# Designing an antibody Fv against the charged loops of a bacterial deaminase

A patch of exposed loops with acidic and basic side chains close together is an awkward thing to bind. Water already solvates those charges well, so a binder must replace the interactions it displaces, and a charge that suits one neighbor may repel the next. That was the problem on this bacterial reactive intermediate/imine deaminase.

Target sequence: MVAGELVFTSGQIGIDPKTSEMVEGGFEAQAEQVLRNLAAVLEAAGSDMSQVLKTTVFLADMDDFNKMNEIYRRHFKEDPPARSTVQVARLPRNARIEIEAVALVRK

Starting Fv: VH: QVQLVQSGAEVKKPGASVKVSCKASGYTLDNSYINWVRQAPGQGLEWMGLIDTFFGTTNYAQKLQGRVTMTTDTSTSTAYMELRSLRSDDTAVYYCARRPANSSRYYWGQGTLVTVSS VL: DIQMTQSPSSLSASVGDRVTITCKASQNIDTVLGWYQQKPGKAPKRLIYSNKPTDSGVPSRFSGSGSGTEFTLTISNLQPEDFATYYCQQGYTYPKTFGQGTKLEIK

A model of the two together, with the target as the first chain:
């Protein structure tokens, strides 16, 4: 959704857009795919990962926090957005991770 | 212990239909991808299609489109593959294979021999 | 459809040997390739998913490599139980096509 100069993404889970299947490989594979999906949605809306202001990270298990952090840093290197990370009771399809973002439209 | 138990061997005539069952033991079938794979005698593996048990959506190999239906019954934890208008080249061992959507595990049934002969 | 071509079609080797099996895809499948082992009269067993990670309980002597269109399964220090037929399968797009198989026999 684009509202004025802002883009609001839906929550992204680790679905491969080519097959529409959840990726194999557990938390790490899902987190990588989530961040790739987020980047793709932002690009389609006239934004990109460098324009992200805020992320919300939903984890199925907070014990995955360190793994999440390692992968997340590779996708948000300089001037990372504000971030909230919470553990939830359950995610769609029993996913291990879901991320949503608010970003600026470029220019 | 996880098992997928398939229905027994069947002998069919050309033009008939067959419905092979695949029952999960120790697991529910919800939130899984159930693949069906067949193997003609002395031949390699052929992917037939799958059903996504979460959405109920299916994807079939194009050569089988129109002749195959894949379904599930979540109350009995059973998946089904029906192949219609059988031909002699449909003679094969039919396998179900389950991939839970949130796992890297992959479980196979024992196989079901379907023989199509006049 | 993506065609998967394995080489060789058959292979003879001795216990303790190192062997390689190659799988070529007719188009780029990234790393979305699985390797399967099948013994006579038995259902297949997945060894490797997404090119490199091994399934639970698979010995470390099995390894995958490659990307894009060319992939290799390497079996080091062959054991008697490794004599079987091996298949690759792409999971990049539907239909999820298999290679034609490679039969590994004891010399």
């Amino acid at each position: 959704m684009v509202a004025g100069e802002l883009v609001f993404t839906s929550g992204q889970i680790g679905i491969d857009p080519k097959t529409s299947e959840m990726v194999e490989g557990g938390f790490e594979a899902q987190a990588e795919q989530v961040l790739r999906n987020l980047a793709a949605v932002l690009e389609a809306a006239g934004s990109d990962m460098s324009q992200v202001l805020k992320t919300t990270v939903f984890l199925a298990d907070m014990d995955d926090f360190n793994k999440m952090n390692e992968i997340y840093r590779r996708h948000f290197k300089e001037d990372p957005p504000a971030r909230s990370t919470v553990q939830v009771a359950r995610l769609p399809r029993n996913a291990r991770i879901e991320i949503e973002a608010v970003a600026l439209v470029r220019k | 212990q996880v098992q997928l138990v398939q229905s027994g061997a069947e002998v069919k005539k050309p033009g008939a239909s067959v419905k092979v069952s695949c029952k999960a033991s120790g697991y529910t079938l919800d939130n899984s991808y159930i693949n069906w794979v067949r193997q003609a005698p002395g031949q390699g593996l052929e992917w037939m299609g799958l059903i996504d048990t979460f959405f109920g959506t299916t994807n079939y190999a194009q050569k089988l489109q129109g002749r195959v239906t894949m379904t599930t019954d979540t109350s009995t934890s059973t998946a089904y593959m029906e192949l219609r208008s059988l031909r002699s080249d449909d003679t094969a061992v039919y396998y179900c294979a389950r991939r839970p959507a949130n796992s890297s595990r992959y479980y196979w049934g024992q196989g079901t021999l379907v023989t199509v002969s006049s | 459809d993506i065609q998967m071509t394995q080489s060789p079609s058959s292979l003879s080797a001795s216990v303790g040997d190192r062997v390689t099996i190659t799988c070529k895809a007719s188009q780029n499948i990234d790393t979305v390739l699985g390797w399967y082992q099948q013994k006579p009269g038995k259902a297949p067993k997945r060894l490797i998913y997404s090119n490199k990670p091994t399934d639970s309980g698979v010995p470390s002597r099995f390894s995958g490599s490659g990307s894009g269109t060319e992939f290799t399964l390497t079996i080091s220090n062959l054991q008697p139980e490794d004599f079987a037929t091996y298949y690759c399968q792409q999971g990049y797009t539907y239909p999820k096509t298999f290679g034609q198989g490679t039969k590994l026999e004891i010399k």

Every structure here was modelled, and every verdict on binding is a prediction from the modelled interface, never a measurement. Binder residues are marked HC (heavy chain) or LC (light chain), and unmarked residues belong to the target. Numbering is sequential along each chain, not by an antibody scheme.

The site comprised target D16, K18 through G26, and P92 through N94. At the start, HC D52 formed a salt bridge with R93, while HC R99, LC R46 and LC K96 paired with the glutamates E21 and E24. Each candidate was built on the best design so far and compared with it.

## 1. HC Y33W, HC L50F, HC S104E

In CDR-H1, HC Y33 packed on target E21 and hydrogen-bonded to R93 and the M22 backbone. HC L50 grazed E21, and HC S104 grazed E24 and G25.

Scored against the target, this candidate showed a predicted loss in affinity and was dropped. No reliable pose emerged, though losing the tyrosine hydroxyl may have contributed.

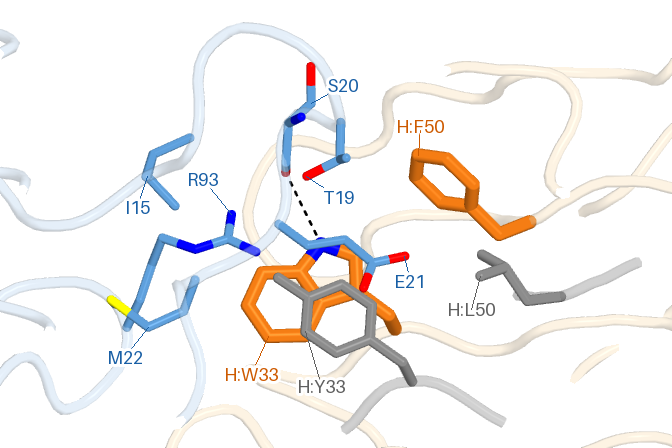
HC Y33W and L50F near target E21, M22 and R93, with old side chains gray, new ones orange and target residues blue. Only one of the repeated predictions is pictured each time, with dashes for its possible hydrogen bonds; a bond that most other predictions lack is treated as absent in the text.

## 2. HC S104D, LC D30G, LC G91N

HC S104, in CDR-H3, only brushed target E24 and G25. LC G91 brushed T19, and LC D30 had no steady contact.

The edits appeared beneficial to predicted binding and were kept. HC D104 packed on E24 and hydrogen-bonded to the G25 backbone, while the LC positions stayed peripheral. Closer contact may have offset putting two acids together, although HC F55 and HC A101 lost their packing.

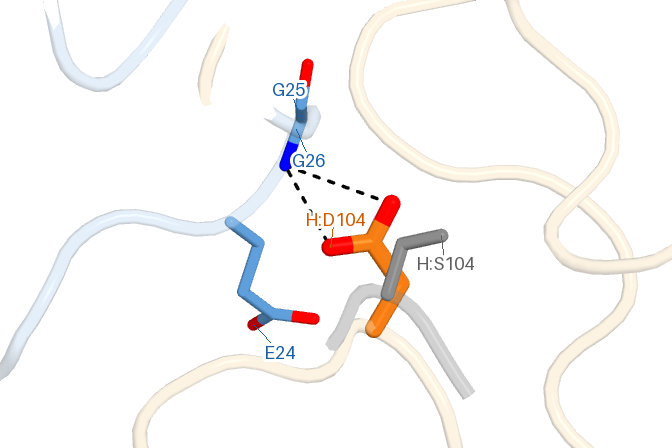
HC S104D beside target E24, G25 and G26.

## 3. HC R99H, HC A101E, HC D104Y

In CDR-H3, HC R99 bridged target E21 and E24 and hydrogen-bonded to the M22 backbone. HC A101 grazed M22 and R93, and HC D104 lay against E24 and G25.

With these edits in place, the target was predicted to be engaged far worse. The pose was uncertain, but a short, mostly neutral histidine probably could not replace an arginine spanning both glutamates.

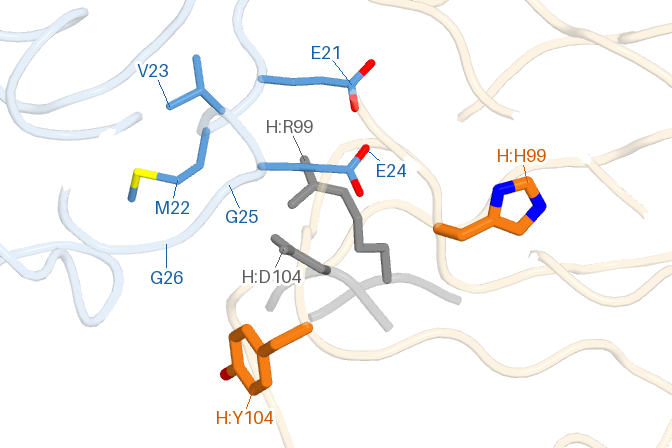
HC D104Y and R99H laid onto the earlier design's pose, near target E21, E24 and G25.

## 4. HC N31G, HC F54L, HC A101S, LC G30E

HC N31 hydrogen-bonded to target R93, and HC F54 in CDR-H2 packed on it. HC A101 grazed M22 and R93, while LC G30 had no steady partner.

After these edits, the binder was expected to lose much affinity. No dependable pose was found. Removing both an amide and an aromatic ring around R93 was a plausible cause.

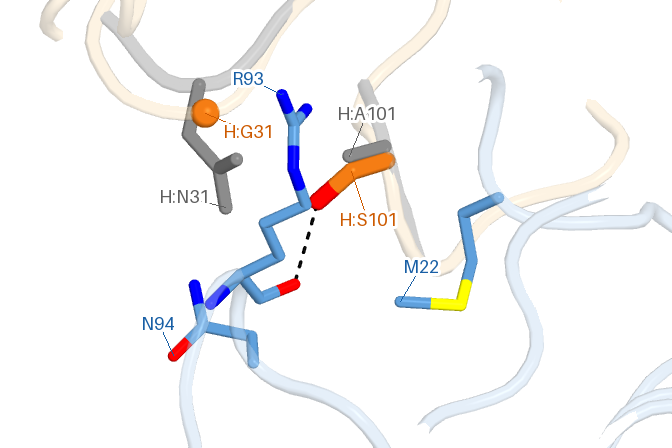
HC A101S and N31G near target M22, R93 and N94.

## 5. HC F54Y, LC P53R

HC F54 packed on target R93, whereas LC P53 in CDR-L2 made no lasting contact.

This variant scored as a predicted gain in affinity and was carried forward. HC Y54 kept an aromatic face against the arginine, and LC R53 reached G25. The added packing, or extra positive charge near an acidic loop, may have helped.

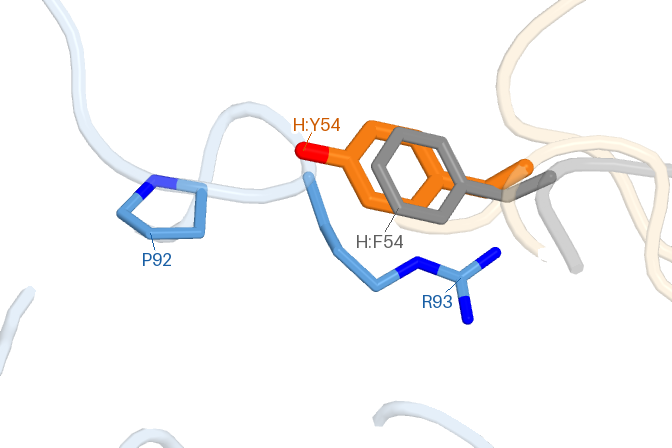
HC F54Y beside target P92 and R93.

## 6. HC A101S, HC N102D, LC T93I

HC N102 packed on target N94. HC A101 grazed M22 and R93, and LC T93 in CDR-L3 grazed K18 and T19.

The combination looked favorable for modelled binding and was retained. HC D102 added a hydrogen bond to N94, HC S101 packed on M22, and LC I93 packed on K18. A carboxylate is a good acceptor for an amide's hydrogens, but any of these edits could have contributed.

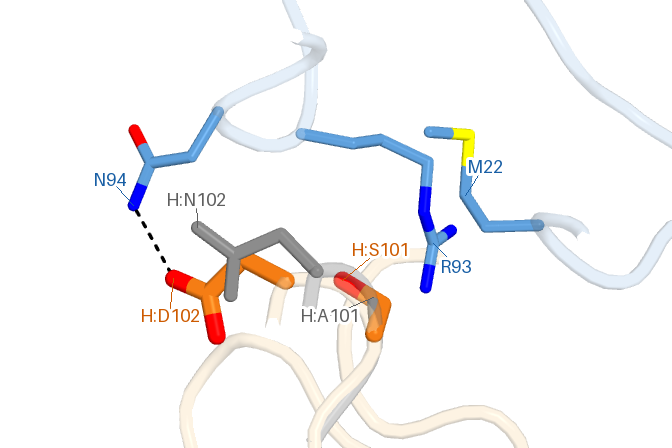
HC N102D and A101S near target M22, R93 and N94.

## 7. HC D102N, LC V32A

HC D102 packed on and hydrogen-bonded to target N94. LC V32, in CDR-L1, had no steady contact.

With both edits, modelled engagement was worse than for the best design so far. HC N102 kept the packing without the hydrogen bond, LC A32 remained uninvolved, and LC I93 stopped packing on K18. This suggested a preference for aspartate at HC 102, without isolating it.

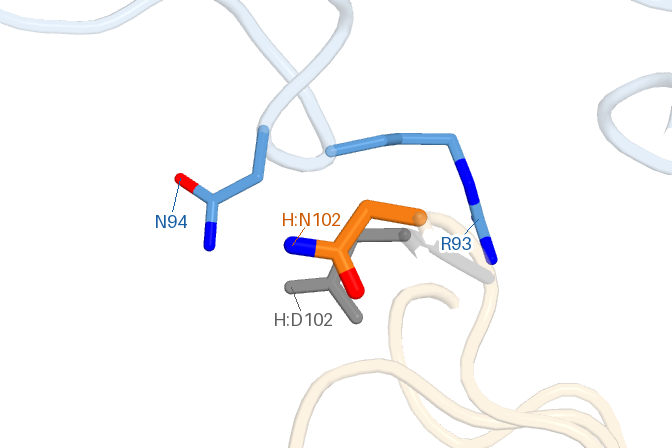
HC D102N beside target R93 and N94.

## 8. HC F55I, LC G30D, LC V32K

HC F55 now only skimmed target R93. Neither LC G30 nor LC V32 made lasting contact.

After these edits, the binder was expected to gain affinity, and all were kept. LC K32 formed a salt bridge with D16, while HC I55 and LC D30 stayed marginal. The long lysine reaching an unused acid was the likeliest benefit, despite HC Y33 losing some packing on R93.

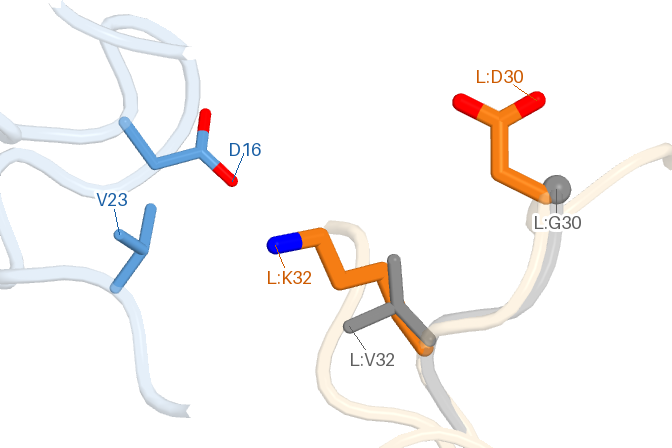
LC V32K and G30D near target D16 and V23.

## 9. HC S101A, HC D102N, HC D104S, LC K32A

HC S101 grazed target M22 and R93, HC D102 held N94, HC D104 met E24 and G25, and LC K32 paired with D16.

Against the target, this candidate showed a large predicted loss in affinity. HC N102 hydrogen-bonded to Q30 and the N94 backbone, and HC S104 still bonded to the G25 backbone, but the D16 salt bridge vanished. Neutral hydrogen bonds apparently did not compensate for the charged groups removed.

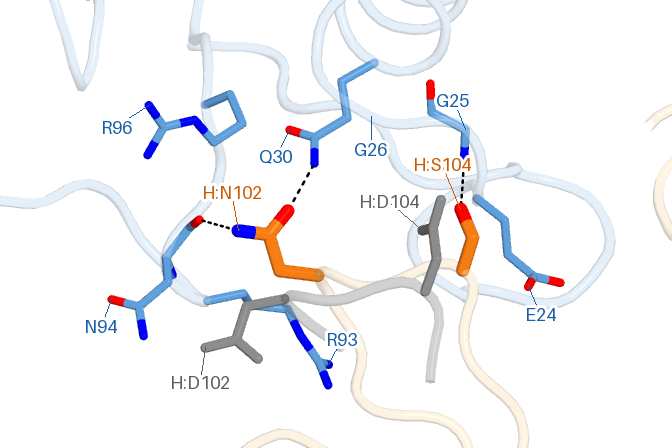
HC D102N and D104S near target E24, G25, Q30 and N94.

## 10. HC S32D, LC T31N, LC Y94S, LC P95Q

Only LC Y94, in CDR-L3, had steady contacts. It packed on target T19 and E21 and hydrogen-bonded to E21 and the T19 backbone.

The set appeared helpful to predicted binding and was carried forward. LC S94 hydrogen-bonded to the K18 backbone, including through its own main chain. The other edited residues stayed out of contact, and LC I93 lost its packing on K18. A small side chain, perhaps aided by removing the adjacent proline, may have let the backbones meet.

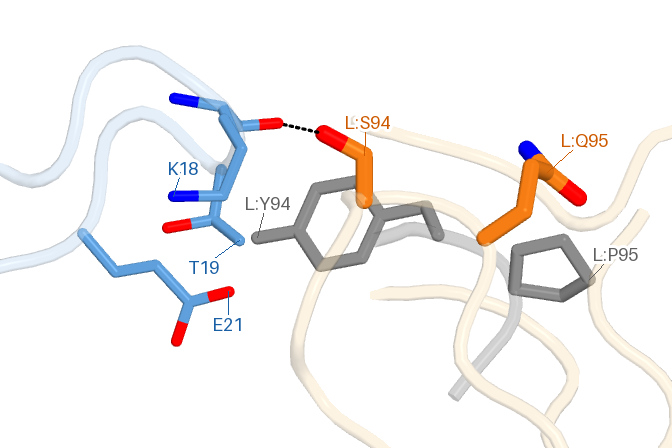
LC Y94S and P95Q near target K18, T19 and E21.

## 11. HC Y33S, HC Y54R, LC N91H

HC Y33 linked target E21, M22 and R93. HC Y54 packed on R93, and LC N91 brushed T19.

With these in place, predicted engagement was far poorer. No trustworthy pose resulted. Serine probably lacked the tyrosine's reach, and the new arginine risked repelling R93.

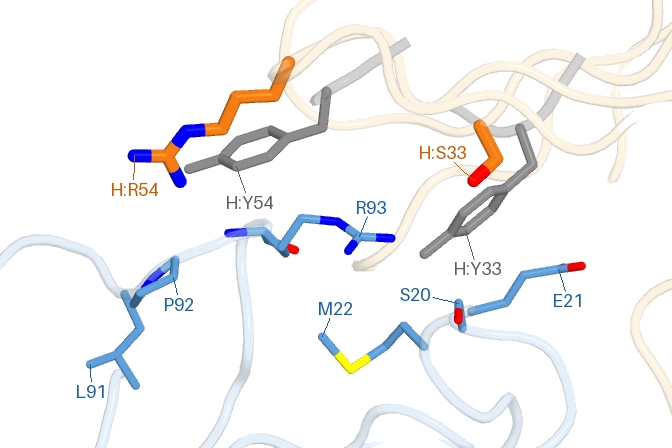
HC Y33S and Y54R near target E21, M22 and R93.

## 12. HC Y33W, HC R99N, HC D104F, LC Y92E

HC Y33 contacted target E21, M22 and R93, and HC R99 bridged E21 and E24. HC D104 met E24 and G25, while LC Y92 packed on K18.

After these edits, a steep drop in affinity was predicted. HC W33 packed broadly, HC F104 lay on G26, and LC E92 formed a salt bridge with K18. However, HC N99 offered only a hydrogen bond to E24, and the bonds to D16, N94 and the K18 backbone disappeared. The new contacts seemingly could not replace that polar network.

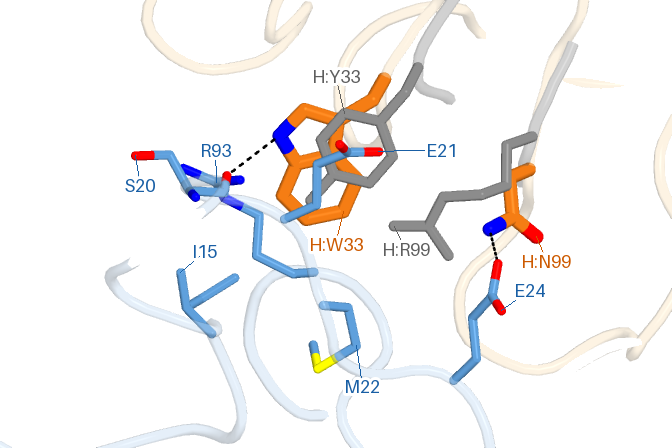
HC Y33W and R99N near target E21, M22, E24 and R93.

## 13. HC Y33R, LC Y49N, LC S94R

HC Y33 sat among target E21, M22 and R93. Framework residue LC Y49 packed on E24, and LC S94 held the K18 backbone.

The variant scored as a major loss in predicted affinity. HC R33 bonded to the S20 backbone but sat near R93, a likely source of repulsion. LC N49 still packed on E24, LC R94 shifted to T19 and S20, and HC D102 released N94.

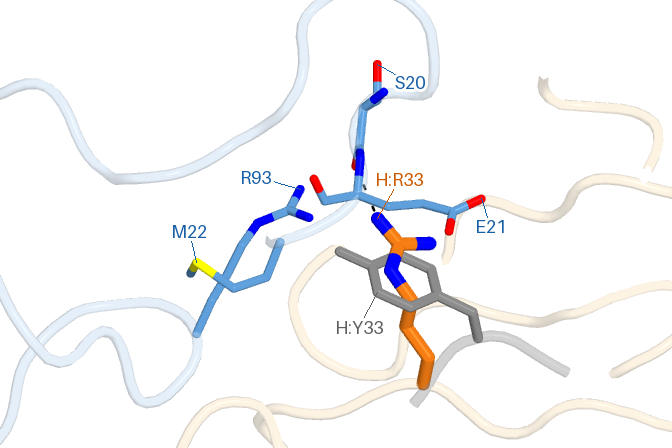
HC Y33R among target S20, E21, M22 and R93.

## 14. HC R99H, LC Y49L, LC S94Y

HC R99 paired with target E21 and E24, LC Y49 packed on E24, and LC S94 bonded to the K18 backbone.

These edits appeared strongly detrimental to predicted binding. As in candidate 3, histidine at HC 99 came with no reliable pose, again implicating the lost salt bridges.

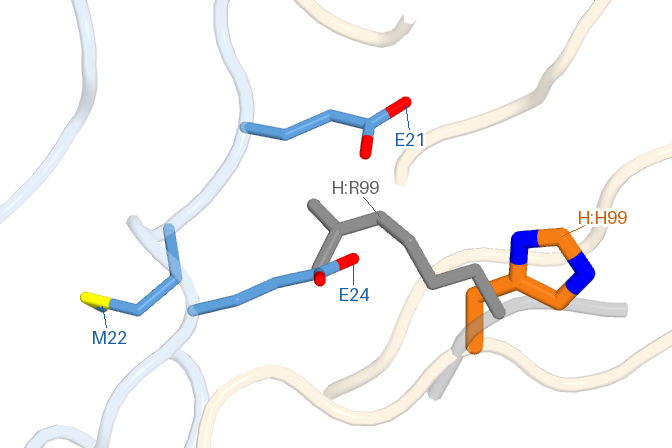
HC R99H near target E21, M22 and E24.

## 15. HC Y54F, HC S103N, HC R105L

HC Y54 packed on target R93. HC S103 and HC R105, both in CDR-H3, only skimmed E24.

With these edits, the target was engaged far worse in the model. HC F54 still packed on R93, HC N103 grazed G25 and G26, and HC L105 made no steady contact. HC D102 lost N94, so CDR-H3 may have shifted, but the contacts did not fully explain such a drop.

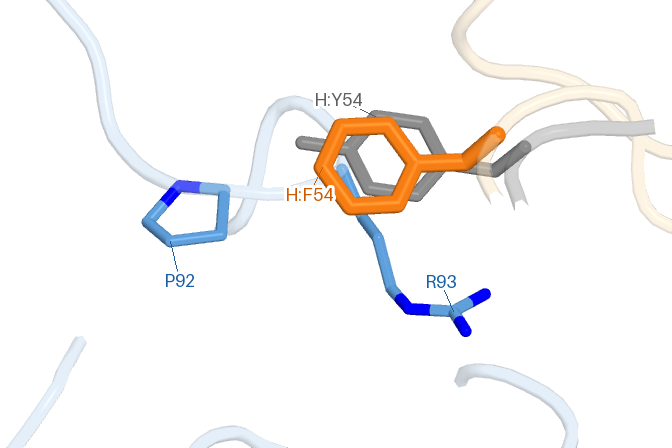
HC Y54F beside target P92 and R93.

## 16. HC Y54E, HC D104T, LC I93T

HC Y54 lay on target R93, HC D104 met E24 and G25, and LC I93 brushed K18 and T19.

Afterward, the binder was expected to have much lower affinity. HC E54 packed on R93 and hydrogen-bonded to its backbone but formed no salt bridge. HC T104 lost contact, LC T93 stayed marginal, and HC N31 released R93. An acid seemed a poor substitute for the ring, though the HC 104 edit could have shared the blame.

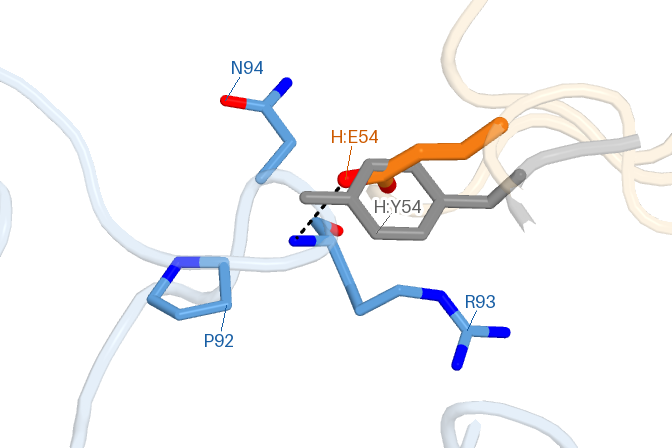
HC Y54E near target P92, R93 and N94.

## 17. HC Y33F, HC D52R, HC S101I

HC Y33 hydrogen-bonded to target R93 and the M22 backbone, HC D52 in CDR-H2 paired with R93, and HC S101 grazed both.

This candidate scored as a heavy predicted loss in affinity. The Fv took a different pose, with HC F33 on target D79, HC R52 on L53 and HC I101 on S50. Removing the hydroxyl and reversing the charge opposite R93 probably undid the original fit.

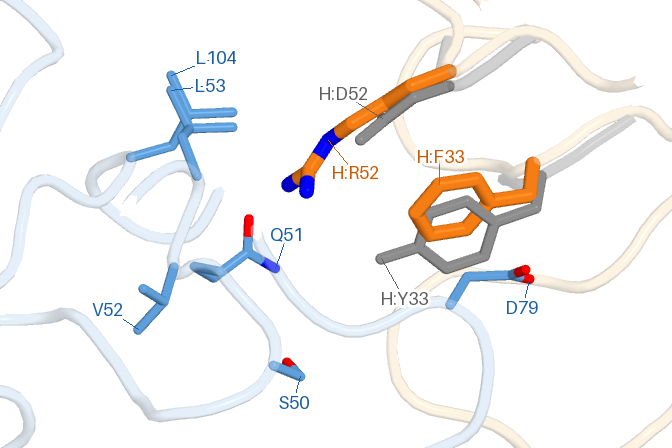
HC Y33F and D52R, with the old binder laid onto the new pose, near target S50, L53 and D79.

## 18. HC N31G, HC Y54E, LC I93T

HC N31 and HC Y54 packed on target R93, with HC N31 also bonding to its backbone. LC I93 brushed K18 and T19.

The edits looked very harmful to predicted binding. HC G31 made only glancing contact, HC E54 again formed no salt bridge, and LC T93 changed little. HC D30 gained a salt bridge to R90, but the bonds from HC Y33 to R93, HC D102 to N94 and LC K32 to D16 were lost. Since HC D104 was retained this time, suspicion fell more firmly on the edits around R93.

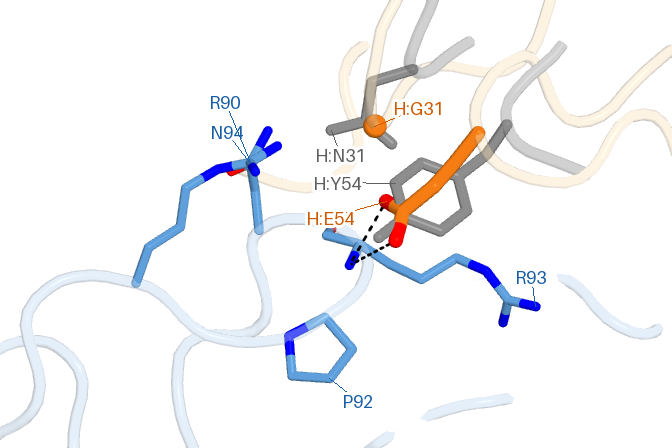
HC Y54E and N31G near target R90, R93 and N94.

## The best design and what this target wants

Candidate 10 was the best overall, with a confidently modelled interface and far better predicted binding than the starting Fv.

Final Fv: VH: QVQLVQSGAEVKKPGASVKVSCKASGYTLDNDYINWVRQAPGQGLEWMGLIDTYIGTTNYAQKLQGRVTMTTDTSTSTAYMELRSLRSDDTAVYYCARRPSDSDRYYWGQGTLVTVSS VL: DIQMTQSPSSLSASVGDRVTITCKASQNIDNKLGWYQQKPGKAPKRLIYSNKRTDSGVPSRFSGSGSGTEFTLTISNLQPEDFATYYCQQNYISQKTFGQGTKLEIK

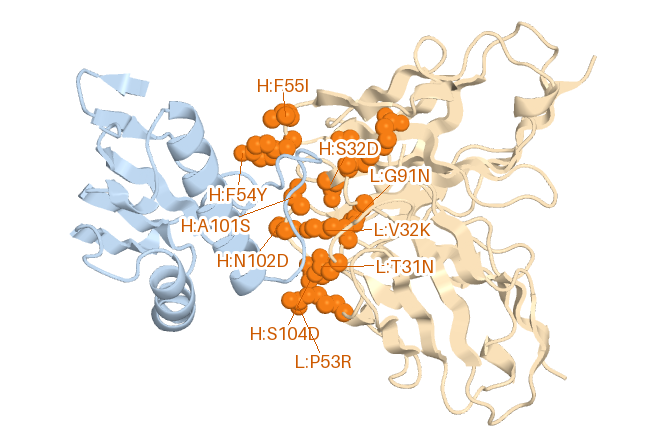
The final complex, with the target pale blue, the binder pale orange and side chains that differ from the start as orange spheres.

Edits always came in groups, so the preferences at single positions are inferences. Around target R93, the predictions favor an amide at HC 31, tyrosine at HC 33, an acid at HC 52 and an aromatic ring at HC 54. Beside these, aspartate at HC 102 suits N94.

For the target's acids, they favor long, positive side chains: HC R99 across E21 and E24, LC R46 at E24, LC K96 at E21 and LC K32 at D16. LC Y49, LC R53 and LC Y92 add packing on E24, G25 and K18, respectively, and a small residue at LC 94 suits the K18 backbone. Aspartate at HC 104 is favored despite its nearness to E24.

The predictions argue against replacing HC Y33 or HC R99, putting positive charge next to R93, exchanging the HC 54 ring for an acid, and accepting new peripheral contacts at the expense of the central salt bridges and hydrogen bonds.